Biochemist: The target is an Mth938-like domain-containing protein: MIDSYTFGRIVIDGETYTNDVIIFPNRVKDNWWRKEGHILNPEDLKEVSEESPEVLIVGKGANGRLTVPPETRDYIESQGVDLIVEKSDKATETYNEIKDKKKVVAAFHLTC

The starting binder is an antibody Fv: VH: QITLKESGPTLVKPTQTLTLTCTFSGFSSSRFFVNVSWIRQPPGKALEWLASILGLDGELYNPSLKSRLTVTKDTSKNQVVLTMTNMDPVDTATYYCARISVYLVDYWGQGTLVTVSS VL: DIQMTQSPSSLSTSVGDRVTITCRASQDVGYDLAWYQQKPGKAPKLLIYDADYLDSGVASRFSGSGSGTDFTFTISSLQPEDVATYFCQQHDSGRTTFGQGTKLEIK

The predicted pose of the binder on its target:
């Protein structure tokens, strides 16, 4: 459960994170690094693909700075994964709403 | 290949109800991600959003037209239907259905001109 | 609702010139701004979204910049095929709103 999100800070099950994260069903990957800081590429999602979620939520930052290009969208959808892309505050709400209804992975950009 | 196509009458009389159907292919109308908007454009004028049907069973309507609009979705036919009541000559416009991806309009149908006159 | 105001309403300039169109949102939309090109008798075509990201297949002479409330669309060197009306759209809110459009012509 995501307890709170503010610019640059997310609290998940009582633990505070200040770098980008991926929330898996049973763990949180801290310090999620992308090849291009504001562009999501397929190679940034290898662990997500291995998890085989029903839904991938992408929090694109507080201001929506992270872009999910068509190539990456096609990559995700070709695996049968439903993709949700929202600003990170809204993505928090969506995650908490559906995390118990679907197999969800959520990748968060925490700043812009 | 993503396509959307508008179908319905091209001529209606004042006070009649307009029903337009958007038939789409090349994408799944998932619950969480992708849905359809109706947008119109009077000749020579700006685009005006009418309504959207969202993947999590939401409908959004333009507040200025909400009392006249209904949008419904038939997932078995890949169709979205717009109904607009009490048509008036000022409603003459090209009506588009379009795909939305979290409020971004990324694909448009070709549009259908609907003329409202006696 | 979020009002989108474009400037100018029309523009006439020469092939090879730099074209600049602005769009102002009535409230902060972050980076959630798109630009469309519409040729006479055709549906709009998405050119740019997320303020500065070119859609697939869009020529590199088109660019966007800005965030928050003030946004700029630029054609670095106008080509004859760029004659069209250009619209901005905020994609921050489900109550979708468009700018009124800028008609671009060649002298």
């Amino acid at each position: 459960m995501i307890d709170s999100y503010t610019f640059g800070r997310i609290v998940i099950d009582g633990e505070t994170y200040t770098n980008d994260v991926i929330i898996f069903p049973n763990r949180v990957k801290d310090n999620w690094w992308r090849k291009e800081g504001h562009i999501l590429n397929p190679e940034d999602l290898k662990e997500v693909s291995e998890e085989s979620p029903e839904v991938l939520i992408v929090g694109k930052g507080a201001n929506g700075r992270l872009t999910v290009p068509p190539e990456t969208r096609d990559y995700i959808e070709s695996q049968g994964v439903d993709l949700i892309v929202e600003k990170s505050d809204k993505a928090t709400e969506t995650y908490n709403e559906i995390k118990d209804k679907k197999k969800v992975v959520a990748a968060f950009h925490l700043t812009c | 290949q993503i396509t959307l196509k508008e179908s319905g009458p091209t001529l209606v009389k004042p006070t009649q109800t307009l029903t337009l159907t958007c038939t789409f292919s090349g994408f799944s109308s998932s619950r969480f991600f992708v849905n359809v908007s109706w947008i119109r454009q009077p000749p020579g004028k700006a685009l005006e959003w009418l309504a959207s049907i969202l993947g999590l069973d939401g409908e959004l309507y333009n507040p200025s037209l909400k009392s006249r609009l209904t949008v419904t979705k038939d997932t078995s036919k890949n169709q979205v239907v717009l109904t607009m009541t009490n048509m008036d000559p000022v409603d003459t416009a090209t009506y588009y259905c379009a795909r939305i991806s979290v409020y971004l309009v990324d694909y448009w149908g070709q549009g259908t001109l609907v003329t409202v006159s006696s | 609702d979020i009002q989108m105001t474009q400037s100018p309403s029309s523009l006439s300039t020469s092939v090879g010139d730099r074209v600049t169109i602005t769009c102002r949102a009535s409230q902060d939309v972050g980076y959630d701004l798109a630009w469309y090109q519409q040729k006479p008798g055709k549906a709009p075509k998405l050119l740019i979204y997320d303020a500065d990201y070119l859609d697939s297949g869009v020529a590199s002479r088109f660019s966007g910049s800005g965030s928050g409330t003030d946004f700029t669309f630029t054609i670095s060197s106008l080509q004859p095929e760029d004659v069209a009306t250009y619209f901005c759209q905020q994609h921050d809110s489900g109550r979708t709103t468009f700018g009124q459009g800028t008609k671009l012509e060649i002298k």

How does it sit?

Structural biologist: All structures and binding effects here are predictions, not measurements. Numbering is sequential along each chain; H: and L: mark heavy and light chains, and unprefixed residues are the target's. Light-chain aspartates pair with Lys60, Arg65 and Lys87, while tyrosines lie along the loop from Asn63 to Pro69. The heavy chain covers a strand around Ile84 and reaches the helix residue Arg73.

Biochemist: H:Ser101, in CDR-H3, hydrogen-bonds to Arg73. What does H:S101F do?

Structural biologist: It is predicted to stabilize the complex, so this candidate becomes the template, the design that further changes build on. The ring rests against Arg73, Leu83 and Val85, and burying nonpolar surface probably outweighs the lost hydrogen bond.

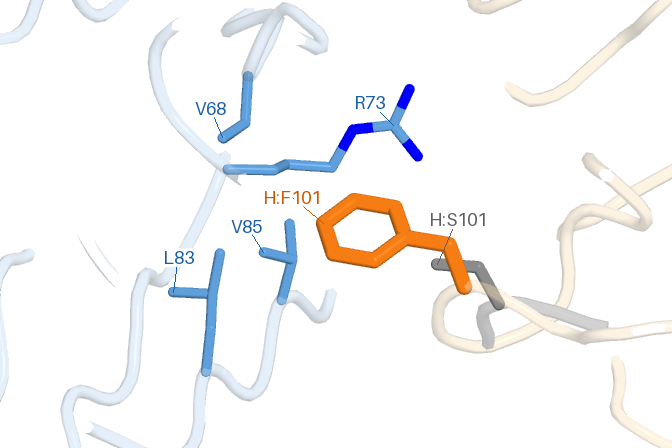
H:S101F, old side chain gray and new orange, with target residues Val68, Arg73, Leu83 and Val85 in blue. Only one of the repeated predictions is pictured each time, with dashes for its possible hydrogen bonds; some don't hold up in repeat predictions, and the text doesn't count them.

Biochemist: L:Asp50, in CDR-L2, forms a salt bridge with Lys60 and hydrogen-bonds to Thr67. What about L:D50Y?

Structural biologist: Predicted binding is greatly reduced, and the antibody cannot be placed reliably. Tyrosine lacks the charge that complements Lys60 and may be too bulky.

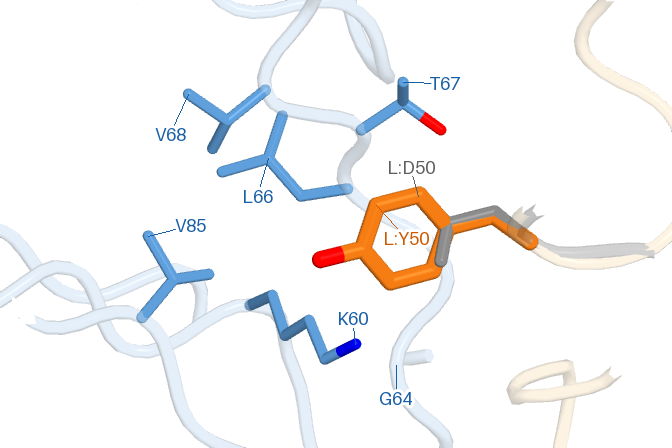
L:D50Y laid onto the template's pose, near Lys60 and Thr67.

Biochemist: In CDR-L1, L:Tyr31 lies against Asn63, Gly64 and Arg65, with a backbone-to-backbone hydrogen bond to Asn63. How does L:Y31H fare?

Structural biologist: It is predicted to destabilize the complex severely. No dependable pose emerges; perhaps the smaller, more polar ring covers this loop poorly.

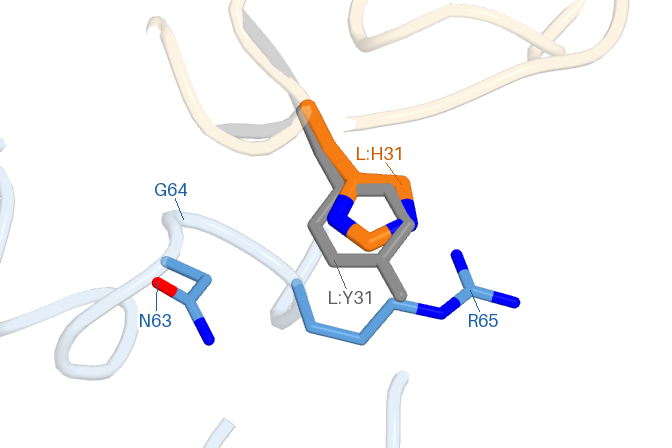
L:Y31H beside Asn63, Gly64 and Arg65.

Biochemist: Its neighbor L:Gly30 only grazes Asn63 and Lys87. What happens with L:G30S?

Structural biologist: Predicted binding is sharply reduced, leaving the pose uncertain. Glycine may permit a backbone shape or close approach that serine cannot.

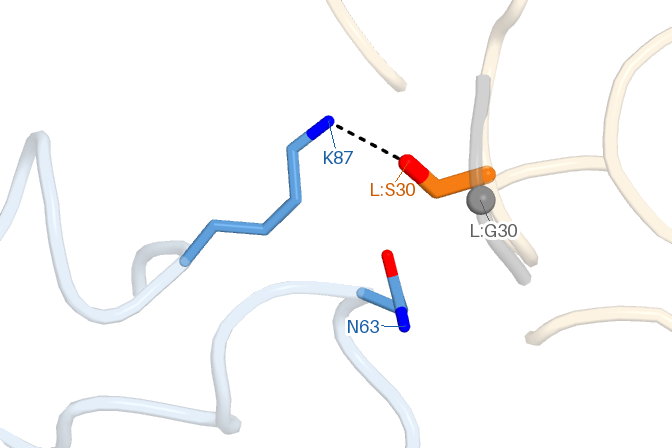
L:G30S near Asn63 and Lys87.

Biochemist: And L:Y31M, replacing the tyrosine that covers Asn63 through Arg65?

Structural biologist: Predicted binding is reduced. Methionine keeps the backbone bond and contact with Gly64 and Arg65, and H:Phe33 gains contact with Asp82, but packing against Asn63 disappears. A broad ring seems to fit better.

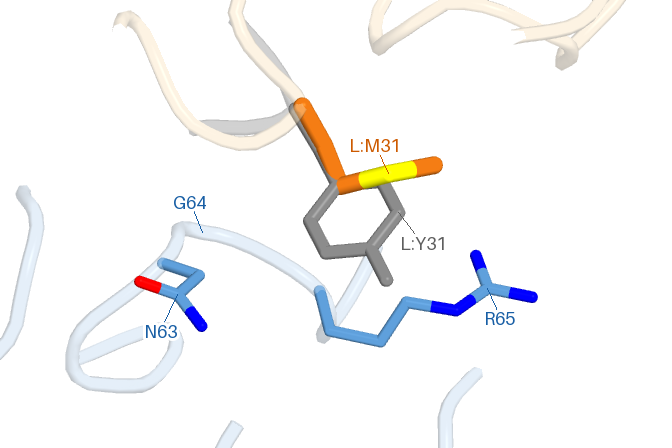
L:Y31M beside Asn63, Gly64 and Arg65.

Biochemist: H:Gly58, in CDR-H2, has no consistent target contact. What does H:G58R bring?

Structural biologist: Predicted binding is improved, and the change joins the template. Arginine lands near the similarly charged Lys90, which hardly explains a gain. The benefit may be indirect: H:Phe33 meets Asp82, and the framework residue L:Tyr49 hydrogen-bonds to the Val68 backbone.

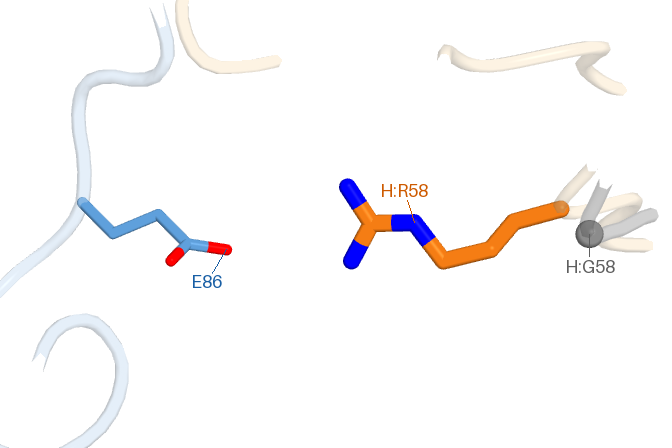
H:G58R with the target's Glu86.

Biochemist: What if L:G30D puts a negative charge where glycine skims Asn63 and Lys87?

Structural biologist: That is predicted to destabilize the complex. Aspartate hydrogen-bonds to Asn63 and pairs with Lys87, while H:Phe32 meets Lys102 and H:Arg99 meets Arg73. However, the backbone bonds from L:Val29 to Lys87 and L:Tyr31 to Asn63 vanish, as does the tyrosine's contact with Gly64. The new contacts apparently cannot repay that loss.

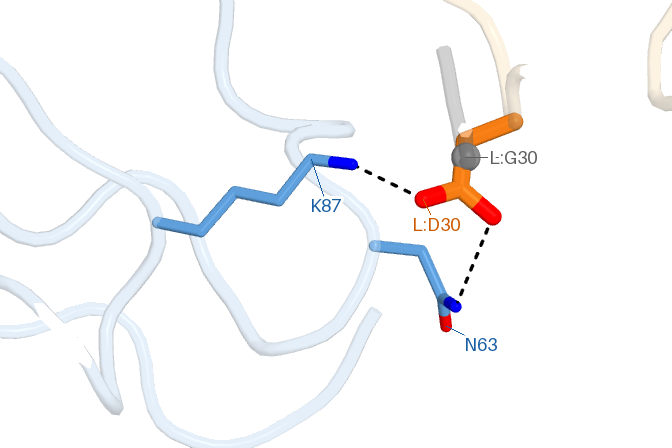
L:G30D near Asn63 and Lys87.

Biochemist: And the neutral counterpart, L:G30N, at that lightly touching glycine?

Structural biologist: Predicted binding is greatly reduced. Asparagine hydrogen-bonds to Asn63, but the same backbone bonds and Gly64 contact go. It lacks the salt bridge that probably cushions the loss with aspartate.

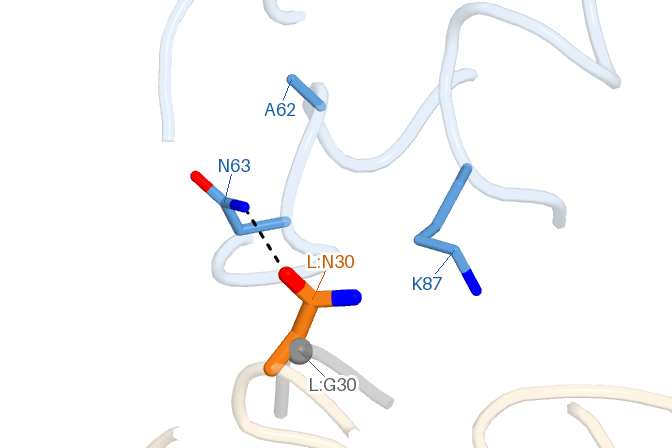
L:G30N near Ala62, Asn63 and Lys87.

Biochemist: H:Phe33, in CDR-H1, now leans against Asp82 and Ile84. How about H:F33I?

Structural biologist: This candidate has reduced predicted binding. Isoleucine retains Asp82 but loses Ile84, suggesting that spanning this strand takes the ring's reach.

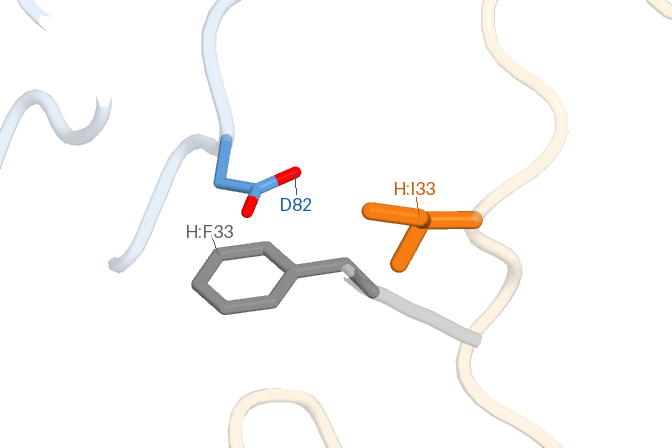
H:F33I near Asp82, with the template laid onto the new pose.

Biochemist: L:Tyr53, in CDR-L2, covers Thr67 and Pro69. What follows from L:Y53L?

Structural biologist: It is predicted to destabilize the complex strongly. Leucine keeps only Thr67, while the L:Tyr49 bond to Val68 and the L:Asp50 bridge to Lys60 are lost. Aromatic rings stack well against proline, and this one may also brace its neighbors.

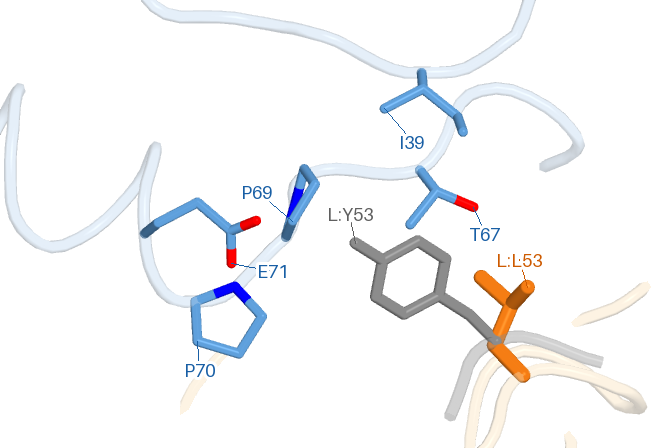
L:Y53L with Ile39, Thr67 and Pro69.

Biochemist: L:G30A adds a methyl group where glycine brushes Asn63 and Lys87. What is the result?

Structural biologist: A large reduction in predicted binding. Alanine touches Asn63, but the flanking backbone bonds and Gly64 contact disappear again. Even a minimal side chain appears to unseat this loop.

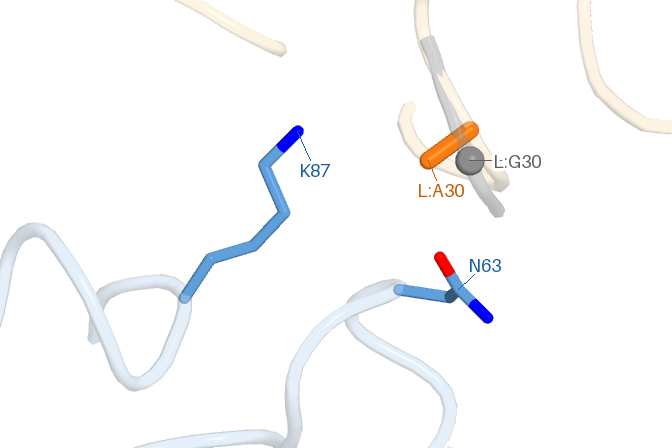
L:G30A near Asn63 and Lys87.

Biochemist: In CDR-H3, H:Phe101 nestles among Val68, Arg73, Leu83 and Val85, and H:Asp106 pairs with Arg73. What about H:F101I with H:D106E?

Structural biologist: Together they are predicted to destabilize the complex greatly. Glutamate preserves the salt bridge, whereas isoleucine reaches only Arg73 and Val85. Poorer filling of the hydrophobic patch is plausible, though neither change is isolated.

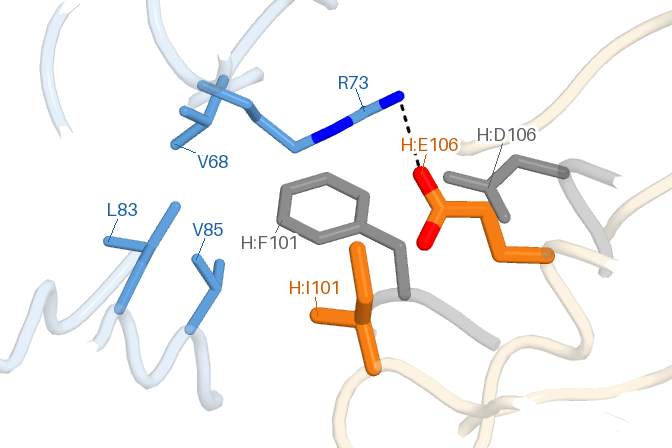
H:F101I and H:D106E with Val68, Arg73, Leu83 and Val85.

Biochemist: Suppose H:F101Q replaces the ring in that patch, while L:Y31S replaces the one along Asn63 through Arg65?

Structural biologist: Predicted binding is severely reduced, with no trustworthy pose. Smaller polar residues presumably sacrifice aromatic packing, but the blame cannot be divided between them.

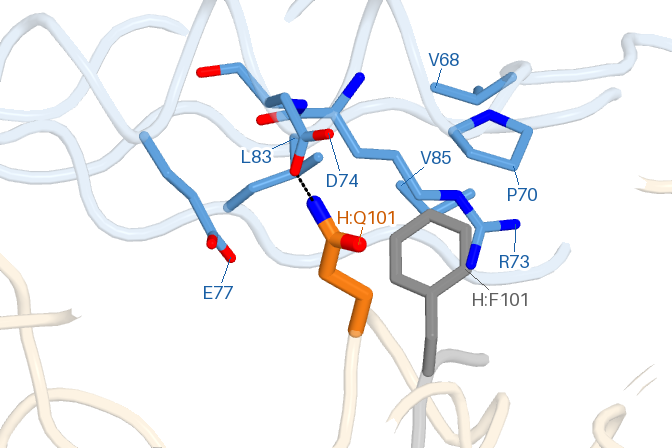
H:F101Q with Val68, Arg73, Leu83 and Val85.

Biochemist: Back to the tyrosine over Thr67 and Pro69: what does L:Y53T do?

Structural biologist: It reduces predicted binding. Threonine scarcely reaches Thr67, and the links from L:Tyr49 to Val68 and L:Asp50 to Lys60 break again. The contacts don't explain why leucine costs more.

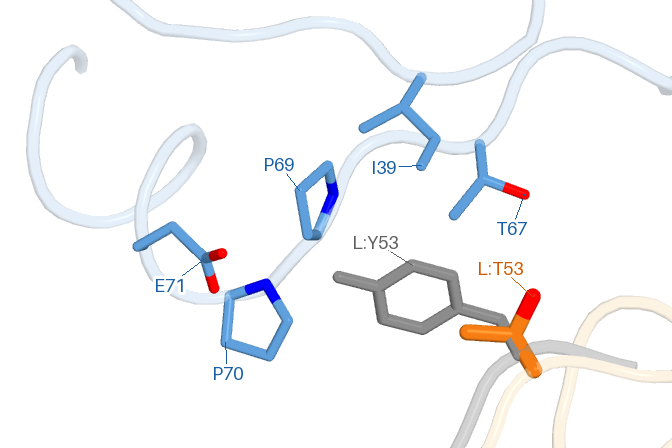
L:Y53T with Ile39, Thr67 and Pro69.

Biochemist: H:Phe32 in CDR-H1 only brushes Asp82 and Lys102, and H:Gly55 in CDR-H2 has no lasting contact. How do H:F32E and H:G55H fare together?

Structural biologist: The pair is predicted to stabilize the complex, and both enter the template. Glutamate forms a salt bridge with Lys102, and histidine settles against Ile84. H:Ser28 and H:Ser29 gain hydrogen bonds to Glu77, as does the H:Ser30 backbone to Asp82. Charge pairing and added packing may both contribute, but their effects cannot be separated.

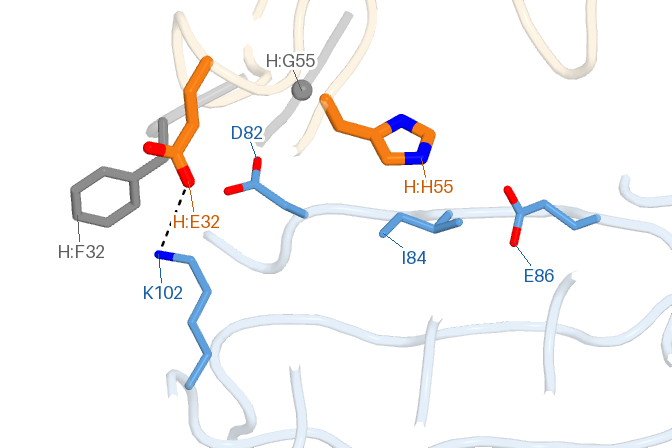
H:F32E and H:G55H with Asp82, Ile84, Glu86 and Lys102.

Biochemist: H:Val34, in CDR-H1, makes no regular contact with the target. And H:V34L?

Structural biologist: Predicted binding is reduced. Leucine makes none either; H:His55 gains a hydrogen bond to Glu86, while L:Tyr49 loses its bond to Val68. The extra bulk might shift the antibody's internal packing.

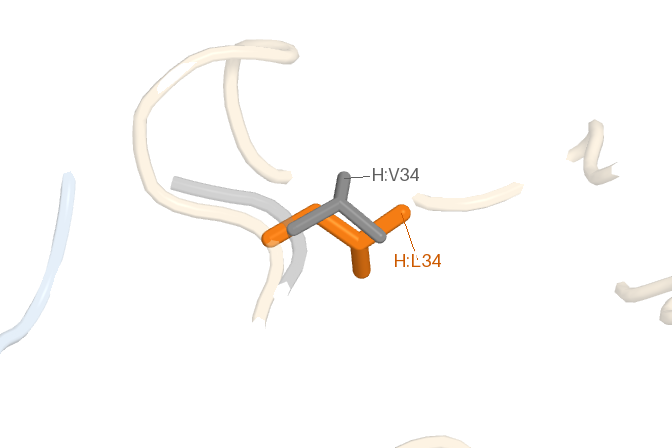
H:V34L, with no target residue close enough to draw.

Biochemist: In this template, L:Tyr53 touches Ile39 as well as Thr67 and Pro69. What does L:Y53T do here?

Structural biologist: Again it is predicted to destabilize the complex. Threonine just grazes Thr67, and although H:His55 bonds to Glu86, H:Phe101 and L:Tyr49 lose their links to Val68. The ring seems to support this region in either background.

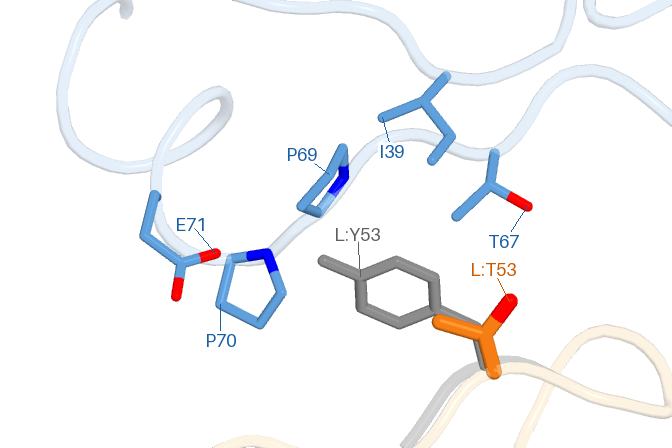
L:Y53T beside Ile39, Thr67 and Pro69.

Biochemist: H:Val102, in CDR-H3, rests against Val85. What about H:V102S?

Structural biologist: Predicted binding is improved, and the change is kept. Serine still touches Val85 and adds hydrogen bonds to its backbone and to Lys60. H:His55 and H:Tyr103 also bond to Glu86. A small hydroxyl group probably satisfies polar partners that valine cannot.

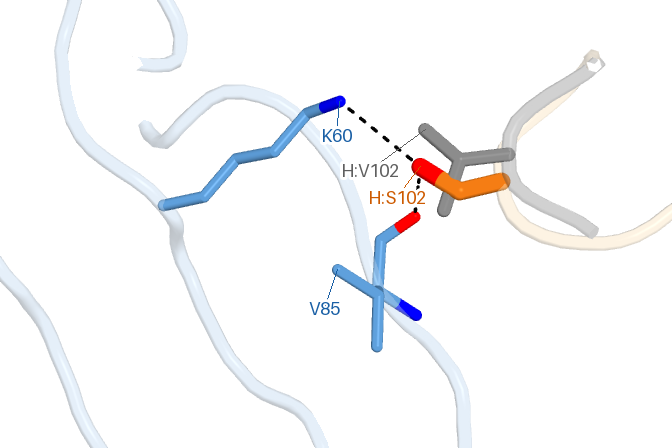
H:V102S with Lys60 and Val85.

Biochemist: Which design comes out best overall?

Structural biologist: That candidate, carrying H:F32E, H:G55H, H:G58R, H:S101F and H:V102S: VH: QITLKESGPTLVKPTQTLTLTCTFSGFSSSREFVNVSWIRQPPGKALEWLASILHLDRELYNPSLKSRLTVTKDTSKNQVVLTMTNMDPVDTATYYCARIFSYLVDYWGQGTLVTVSS VL: DIQMTQSPSSLSTSVGDRVTITCRASQDVGYDLAWYQQKPGKAPKLLIYDADYLDSGVASRFSGSGSGTDFTFTISSLQPEDVATYFCQQHDSGRTTFGQGTKLEIK

Its predicted binding is greatly improved over the start, and its interface is modelled confidently. Here H:Arg58, though still near Lys90, forms salt bridges with Glu86 and Glu97 and hydrogen-bonds to Thr94.

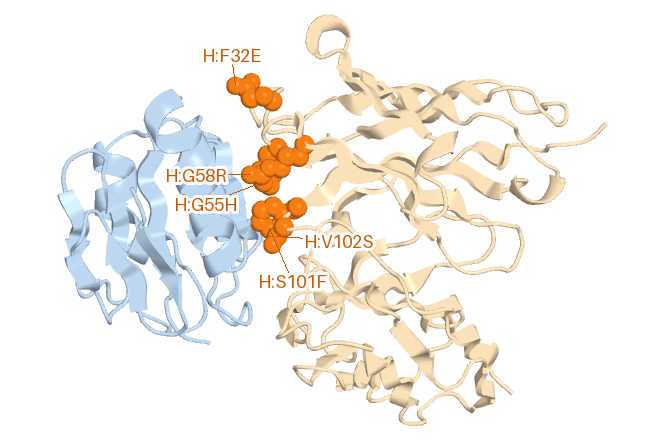
The final complex, target pale blue and binder pale orange, with changed side chains as orange spheres.

Biochemist: So what does this target want from a binder?

Structural biologist: On the heavy chain, the predictions favor aromatic rings against the strand: H:Phe101 by Leu83 and Val85, and H:Phe33 across Asp82 and Ile84. Around them they favor matched polar groups: a small hydroxyl at H:Ser102, a long positive side chain at H:Arg58, and H:Glu32 together with H:His55.

On the light chain, they favor keeping the aspartates facing Lys60, Arg65 and Lys87, although only L:Asp50 is probed directly. L:Tyr31 and L:Tyr53 provide broad rings along the target's loop. The predictions argue against shrinking these rings or replacing the charge of L:Asp50 with bulk. They also disfavor every side chain tried at L:Gly30, where new contacts appear to come at the expense of neighboring backbone hydrogen bonds.